# Substitutions in a helical minibinder against a peptidase M15A domain protein

The binder covered a surface near the N terminus of its target, a peptidase M15A C-terminal domain-containing protein from Gammaproteobacteria. This surface consisted mainly of two helices and the loop between them, and it presented both aliphatic and charged side chains. All structures were computer models, and all effects on binding were predicted from them rather than measured.

Target sequence: MKHPLASQLIGWYQEKHHISIDNSPKAVESINSTLDLIETILLPVSKKFGEVKITYGFVSPELNRYIQKKSSSDTYPSIDQHAASELNQANKQICKRHGLACDFIVNGYEKHMDQVMLFIVNNLDFDKIYYYGNDRPLHVSVGNESERHLQVMNVSDKGRRIPGRKAYGNEAKVLAEELIL

Starting binder sequence (93 residues): MSEKEKEELEKLKERHRKDIKELVSLSKKALEKGNKKFAAMLDLVVDIYEEDLKKEDDPEKFKKMAKNRQKLVEEILAEARKKIEKGKKKKKR

This is the structural model for those sequences.
């Protein structure tokens, strides 16, 4: 309603898969992280480039359990920071780090996500960016640590993700500029 | 849906509407004290509650959502007593 990006972050899975799971944040800190991600990253990106489309958003404890049941344990992907500060049924934090992550693409820039990545690295505060190439969604997170961790992700012949080059802090700008050359 | 189920759903929805009014009032107080970030958080919770009212007409699903929202609101009200009623003045943008 007032936050179209919040609606996308919360409703991304149910809209795509026609399921009725309550994917709303359950913790105050997760709500704060949702606002932080929108204000720090997604709104500035949208103002610069245009419409943001969330391809992988917030994952509540309920959605996390559903995805785990749907997937075999061998194929369950890393949650990274997608569950923010949410707790599982054992009352333990689902994510190792507080904050919130999303994967997104910008309409009209589907093959130019390197320019979006460079804009974020040069102008915005971020915790982590996973960069898969200029034609893939960009993973970005906010969090208390604000590490400015830029991680290049390669894909092996078997489809597994292999970490490539990485940089932290001010070095992220140097790496980002090298990647666009 | 039975008449009893209709009455229970409407009671749950009325509680939701009452909570929305309280959260909106609290957001206004937060803004008056300059706590813009806390007000924005309250506004997002209001948006979630309004979506619940628009989207869910199944009594059992609404009951589950209402339980989750009650815990969240209780935590918010405790924080509000610390930030608004005790006169804490921390401005963010």
């Amino acid at each position: 309603m007032k936050h179209p990006l919040a609606s996308q972050l919360i409703g991304w899975y149910q809209e795509k898969h026609h399921i009725s799971i309550d994917n709303s944040p359950k913790a105050v800190e997760s709500i704060n992280s949702t606002l932080d991600l929108i204000e720090t990253i997604l709104l500035p990106v949208s103002k610069k480039f245009g419409e943001v489309k969330i391809t992988y958003g917030f994952v509540s404890p309920e959605l996390n359990r559903y995805i785990q049941k749907k997937s075999s344990s061998d194929t369950y992907p890393s949650i990274d920071q997608h569950a923010a500060s949410e707790l599982n049924q054992a009352n333990k934090q689902i994510c190792k780090r507080h904050g919130l992550a999303c994967d997104f693409i910008v309409n009209g820039y589907e093959k130019h996500m390197d320019q979006v990545m460079l804009f974020i690295v040069n102008n915005l505060d971020f915790d982590k960016i996973y960069y898969y190439g200029n034609d893939r969604p960009l993973h970005v997170s906010v969090g208390n640590e604000s590490e400015r961790h830029l991680q290049v992700m390669n894909v092996s012949d078997k489809g597994r993700r292999i970490p490539g080059r990485k940089a932290y802090g001010n070095e992220a700008k140097v790496l980002a500029e090298e990647l666009i050359l | 849906m039975s008449e009893k189920e209709k009455e229970e759903l409407e009671k749950l929805k009325e509680r939701h509407r009452k909570d929305i009014k309280e959260l909106v009032s609290l957001s206004k107080k937060a803004l008056e004290k300059g706590n813009k970030k806390f007000a924005a958080m309250l506004d997002l919770v209001v948006d979630i509650y309004e979506e619940d009212l628009k989207k869910e007409d199944d009594p059992e699903k609404f009951k589950k959502m209402a339980k989750n929202r009650q815990k969240l609101v209780e935590e918010i009200l405790a924080e509000a007593r610390k930030k608004i009623e005790k006169g804490k003045k921390k401005k963010k943008r």

In the starting complex, M41, L44 and V45 of binder helix 2 gathered around target I31. On the same helix, K37 formed a salt bridge with target D36, and D47 lay against target M1 and K2. From binder helix 3, N68 and R69 made polar contacts with the target loop at D22, while L72 and E75 rested on target V28. Each design was built on the best binder up to that point, called the current lead, and all substitutions refer to the binder.

## Design 1: L72Y/E75H

Relative to the starting binder, L72Y/E75H made the predicted interaction with the target much weaker. Both original helix 3 residues had rested on target V28. The tyrosine lay against target K26 instead, the histidine only grazed V28, and binder N68 lost its contact with K26. Poorer coverage of the hydrophobic valine was a plausible cause, although the two substitutions were not separated.

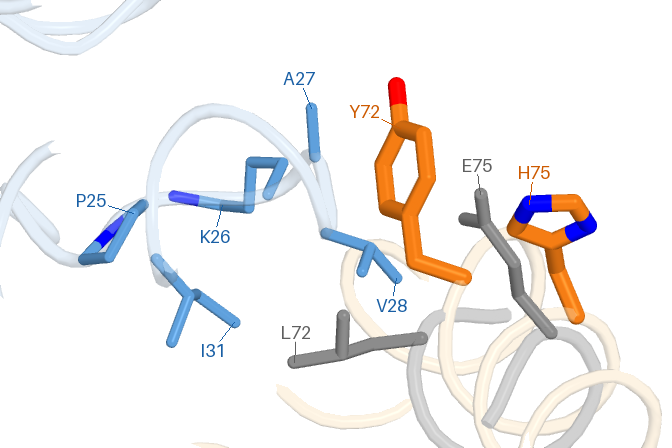
L72Y/E75H near target K26, V28 and I31, with old side chains in gray, new ones in orange and target residues in blue. Throughout, dashed lines are the polar contacts of just the one model drawn; the description keeps to bonds found in a majority of the models.

## Design 2: R69H/L72E

In predicted binding, the R69H/L72E variant was severely impaired. On helix 3, R69 had formed a salt bridge with target D22 and a hydrogen bond to target S24, and L72 had covered target V28. Neither new side chain could be placed reliably. A shorter, mostly neutral histidine would be expected to pair poorly with aspartate, and glutamate would bring charge to a nonpolar contact, so either change could have contributed.

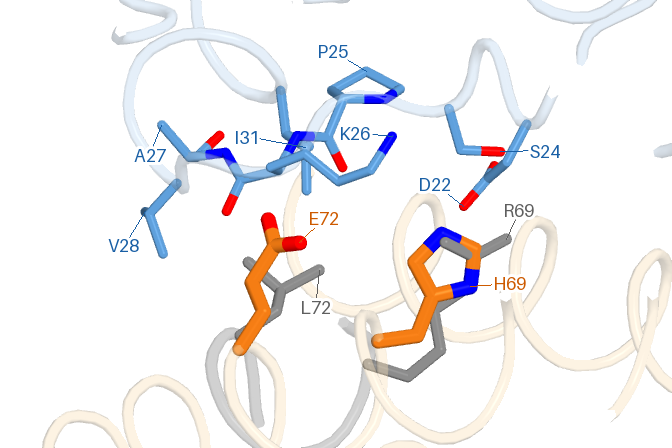
R69H/L72E laid onto the pose of the earlier design, with target D22, S24, K26 and V28.

## Design 3: I48S/R69S

In the I48S/R69S variant, the modelled interaction with the target was greatly weakened. I48, on helix 2, had made only glancing contact with target I10, S24 and P25, whereas R69 had paired with target D22. The placement of both serines was uncertain. Serine cannot supply a salt bridge, which suggested one explanation, but a cost from shrinking residue 48 could not be excluded.

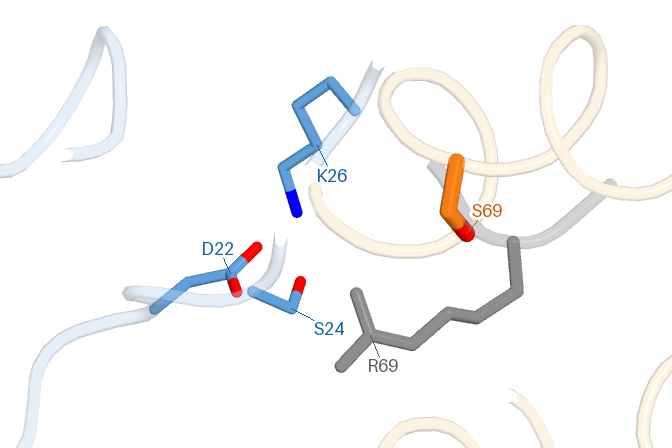
R69S with target D22, S24 and K26.

## Design 4: K61R

Introducing K61R resulted in a predicted decline in binding. The helix 3 lysine had scarcely reached target S20, and the arginine settled against it. Binder M41 also gained contact with target V28, and binder D47 gained a hydrogen bond to target H3. These added contacts did not explain the decline, and the starting binder remained the current lead.

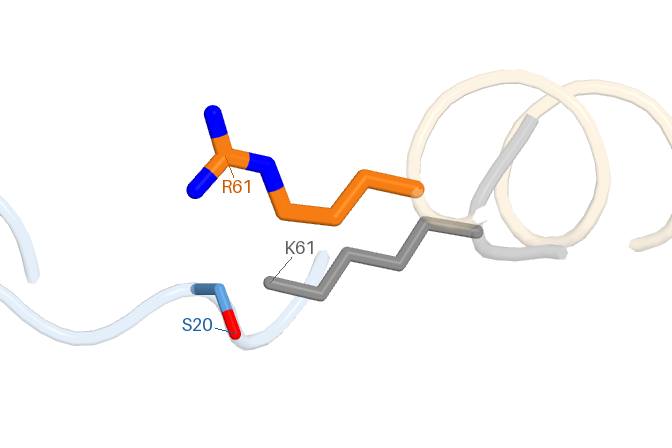
K61R beside target S20.

## Design 5: S2T/D47M

The interface of S2T/D47M with the target was predicted to be better than that of the current lead. Binder residue 2, in a loop, had no stable target contact as serine or threonine. On helix 2, D47 had lain against target M1 and K2, whereas methionine reached A6 and S7 on the target's first helix. Binder A40 and M41 also gained contact with target L35, and binder I76 with target V28.

A flexible, nonpolar side chain probably suited the small, uncharged A6 and S7 better than a carboxylate would. This made D47M the likelier contributor, though it was not tested alone. Both substitutions were carried forward.

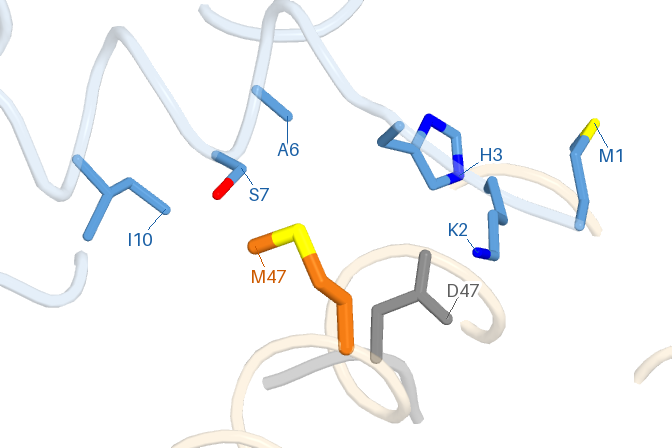
D47M with target M1, K2, H3, A6, S7 and I10.

## Design 6: L77K

Relative to the current lead, now S2T/D47M, L77K made the predicted interaction neither appreciably stronger nor weaker. This helix 3 position had no lasting contact with the target as either residue, which probably explained its tolerance of a charge. Hydrogen bonds appeared from binder K37 to target N32 and from binder N68 to target E62, and binder V45 met target I31, all without evident benefit. L77K was not retained.

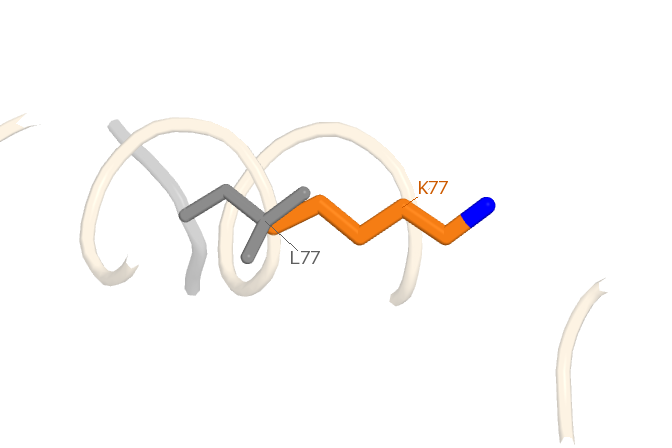
L77K, with no target residue close enough to be drawn.

## Design 7: M65F

In terms of computed binding, the M65F variant was impaired. The helix 3 methionine had only brushed target D22, while phenylalanine lay against it. Binder N68 gained hydrogen bonds to target D22 and E62, and binder L44 reached target A6. A rigid aromatic ring may have been a poor neighbor for a carboxylate that favors water or a positive partner, outweighing these additions. The substitution was set aside.

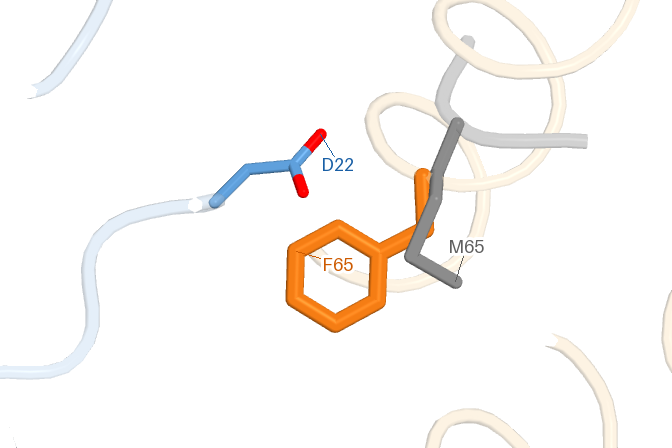
M65F beside target D22.

## Design 8: M41S

In the M41S variant, the predicted interaction with the target was essentially preserved. The helix 2 methionine had covered target I31, N32 and L35, which serine hardly reached. A new hydrogen bond from binder E79 to target N32 may have compensated, or the methionine may have contributed less than its central location suggested. The current lead kept M41.

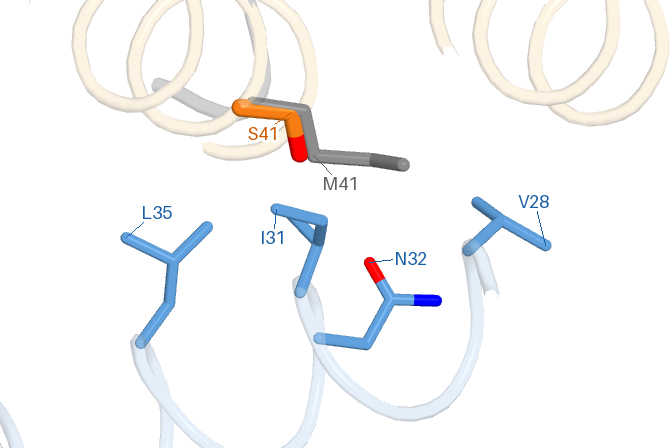
M41S with target V28, I31, N32 and L35.

## Design 9: K37M/R69S

Giving the binder K37M/R69S led to a large predicted loss of binding. In the current lead, K37 on helix 2 only skimmed target N32, and methionine made similarly faint contact with target L35. Serine at position 69 gave up the salt bridge with target D22 and held no stable contact. Nearby, target I10 exchanged binder I48 for M47, and I48 met target P25.

The missing salt bridge was the most plausible cause, since designs 2 and 3 had also removed this charge and fared very poorly. Each, however, carried a second substitution.

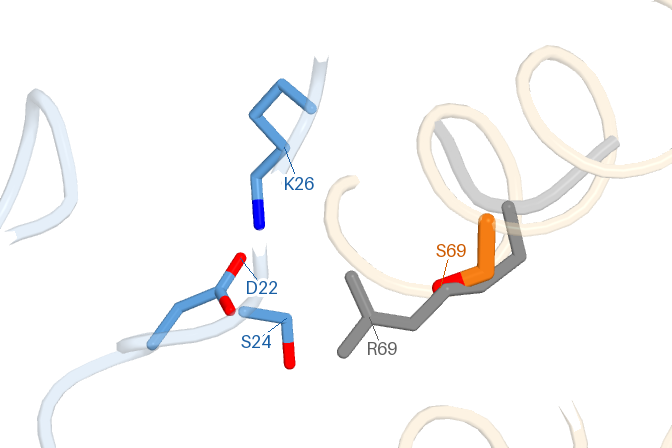
R69S near target D22, S24 and K26.

## Design 10: I48H

The interface of I48H with the target was computed to be worse than that of the current lead. The helix 2 isoleucine had rested on target I10 and S24, and histidine kept both contacts while adding target P25. The penalty therefore seemed to reflect chemistry more than reach, perhaps the cost of partly burying a polar ring beside the aliphatic I10. Isoleucine was kept.

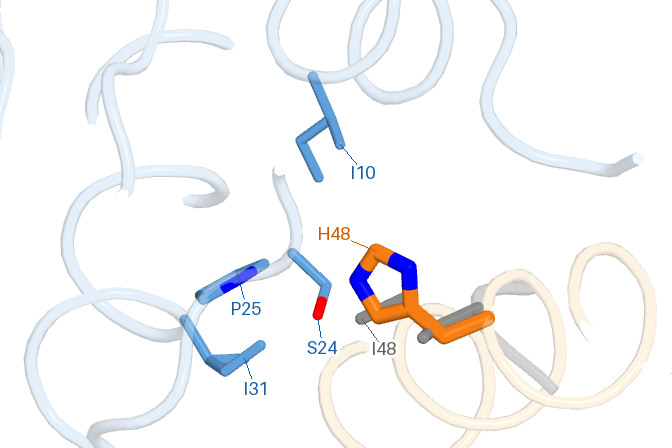
I48H with target I10, S24, P25 and I31.

## Design 11: K37R

Relative to the current lead, K37R made the predicted interaction with the target stronger. Where lysine had made only marginal contact with target N32, arginine formed a hydrogen bond to it, lay along target L35 and made salt bridges with target D36 and E39. The charge was unchanged, so the gain probably came from arginine's longer reach and its broad guanidinium group, which can engage several partners along a helix face. K37R was carried forward with S2T/D47M.

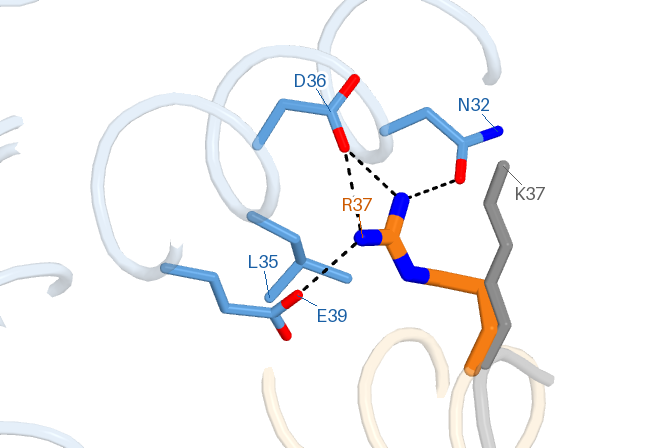
K37R with target N32, L35, D36 and E39.

## Design 12: K21A

In predicted binding, the K21A variant was effectively unchanged from the current lead, now S2T/K37R/D47M. Position 21 lay on binder helix 1, and neither lysine nor alanine engaged the target consistently. Its charge appeared to matter little to the interface, and the substitution was not adopted.

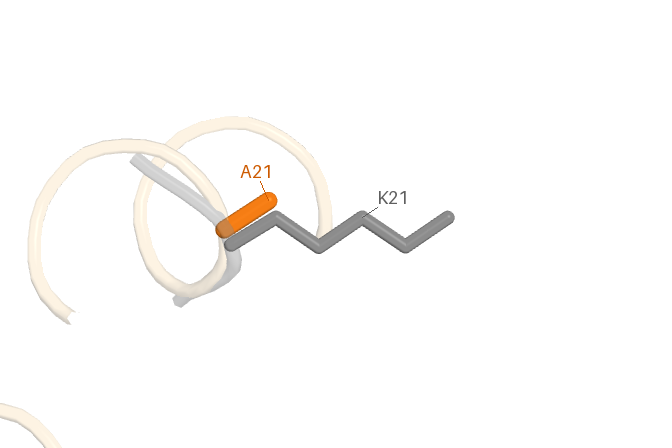
K21A, with no target residue near enough to be shown.

## Design 13: M65F

When M65F was placed in the background containing R37, the modelled interaction was weakened. Here both methionine and phenylalanine lay against target D22. Binder N68 gained a hydrogen bond to D22, binder R37 gained one to the backbone of target N32, and binder V45 met target I31, but binder I48 lost contact with target I10. Agreement with design 7 supported a mismatch between the ring and the acidic site, and M65 was retained.

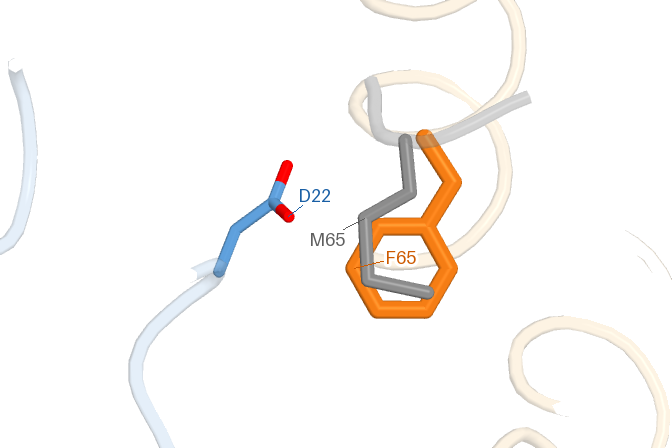
M65F next to target D22.

## Design 14: R69K/L77K

Adding R69K/L77K produced no clear change in predicted binding. Lysine at position 69 kept the salt bridge with target D22, formed a hydrogen bond to target S24 and lay against target K26, while residue 77 remained out of steady contact. Changes elsewhere were mixed: among them, binder V45 replaced L72 against target I31, and binder D52 approached the like-charged target D22.

The contrast with the histidine and serine variants suggested that position 69 needed a long, positive side chain, though not specifically arginine. The current lead stayed as it was.

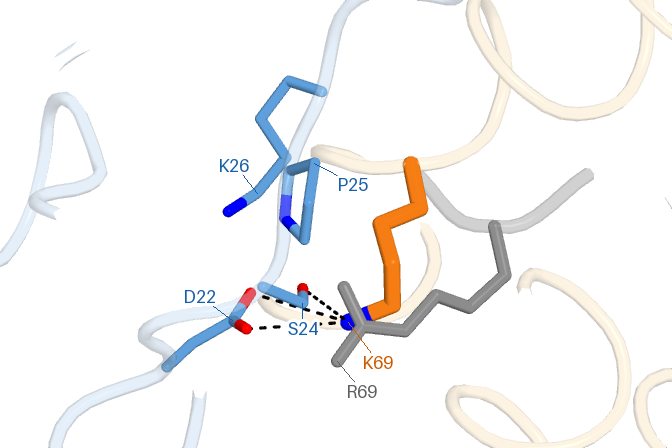
R69K with target D22, S24, P25 and K26.

## Design 15: V46I

The predicted interface of V46I with the target was about equal to that of the current lead. Although residue 46 sat among the interface positions of helix 2, neither valine nor isoleucine made persistent target contact. The extra carbon presumably pointed away from the binding surface, and the substitution was not kept.

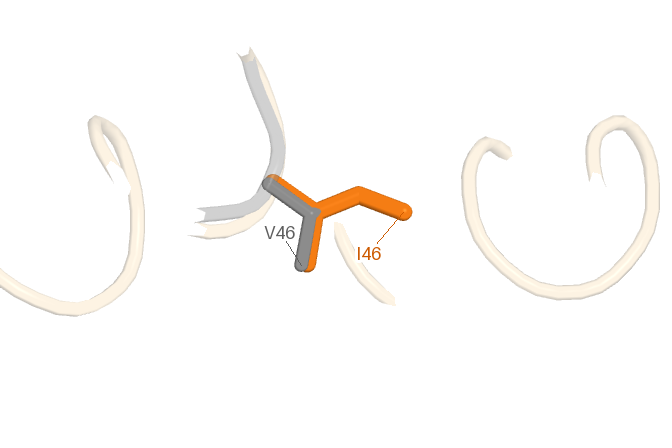
V46I, with no target residue close enough to appear.

## Design 16: L31E/M65F

Relative to the current lead, L31E/M65F made the computed interaction weaker. Binder residue 31, on helix 1, had no stable target contact before or after, and residue 65 remained against target D22. The hydrogen bonds gained in design 13 reappeared, but binder I48, L72 and E75 lost contact with target I10, A27 and V28, respectively. M65F alone had been unfavorable in this background, so it could account for the result without any effect of L31E. Neither was retained.

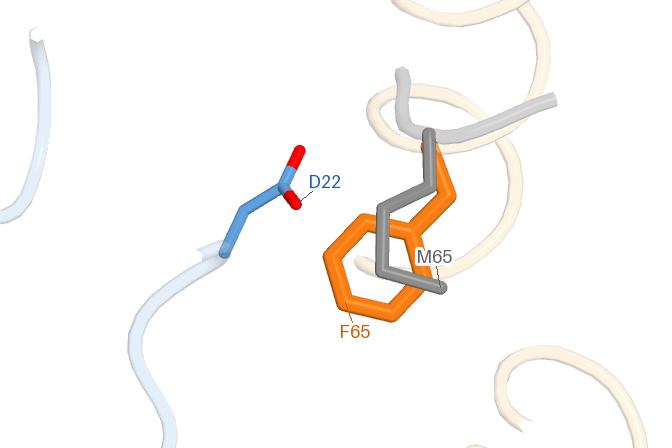
M65F with target D22.

## Design 17: E10A/L53I

In modelled binding, the E10A/L53I variant was about the same as the current lead. Binder positions 10, on helix 1, and 53, on helix 2, made no sustained target contact in either form, which was consistent with the neutral result. The pair was not carried forward.

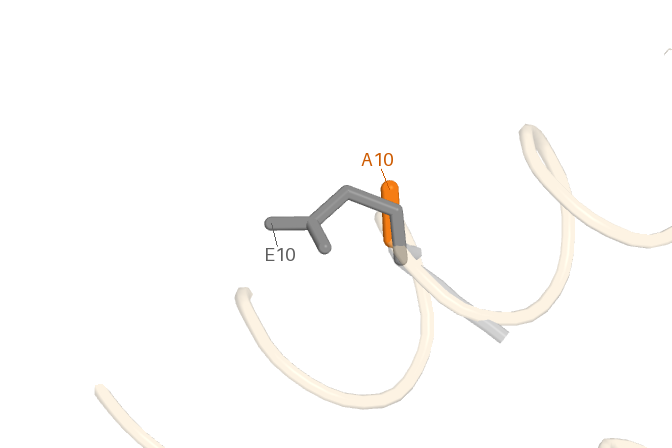
E10A, with no target residue within drawing range.

## The final design: S2T/K37R/D47M

The best binder overall was design 11, which combined S2T, K37R and D47M. It was predicted to bind better than the starting binder, and its interface was modelled with confidence.

Final binder sequence: MTEKEKEELEKLKERHRKDIKELVSLSKKALEKGNKRFAAMLDLVVMIYEEDLKKEDDPEKFKKMAKNRQKLVEEILAEARKKIEKGKKKKKR

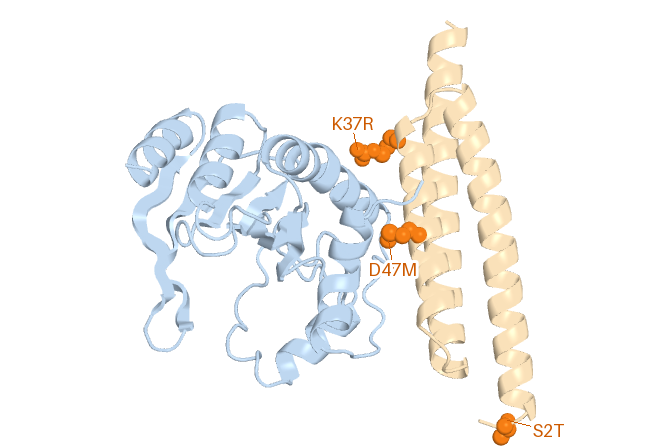
The whole final complex, with the target in pale blue, the binder in pale orange and side chains that differ from the start as orange spheres.

## What the predictions favored at this target

On binder helix 2, the predictions favored arginine at position 37, facing target N32, D36 and E39, followed by a largely nonpolar stripe. Binder A40, M41 and L44 covered the patch around target I31 and L35, although position 41 tolerated serine and the other two were not varied. Methionine at position 47, against target A6 and S7, appeared preferable to aspartate, with the caveat that it arrived alongside S2T. At position 48, beside target I10, isoleucine was favored over histidine.

On binder helix 3, the predictions favored arginine or lysine at position 69 to pair with target D22, and every design lacking that charge fared far worse. They also supported keeping leucine at position 72 over target V28, though its tyrosine and glutamate replacements were examined only within double substitutions. Phenylalanine at position 65 and arginine at position 61 were best avoided, even though both added contacts. Substitutions confined to positions outside the interface offered no predicted gain.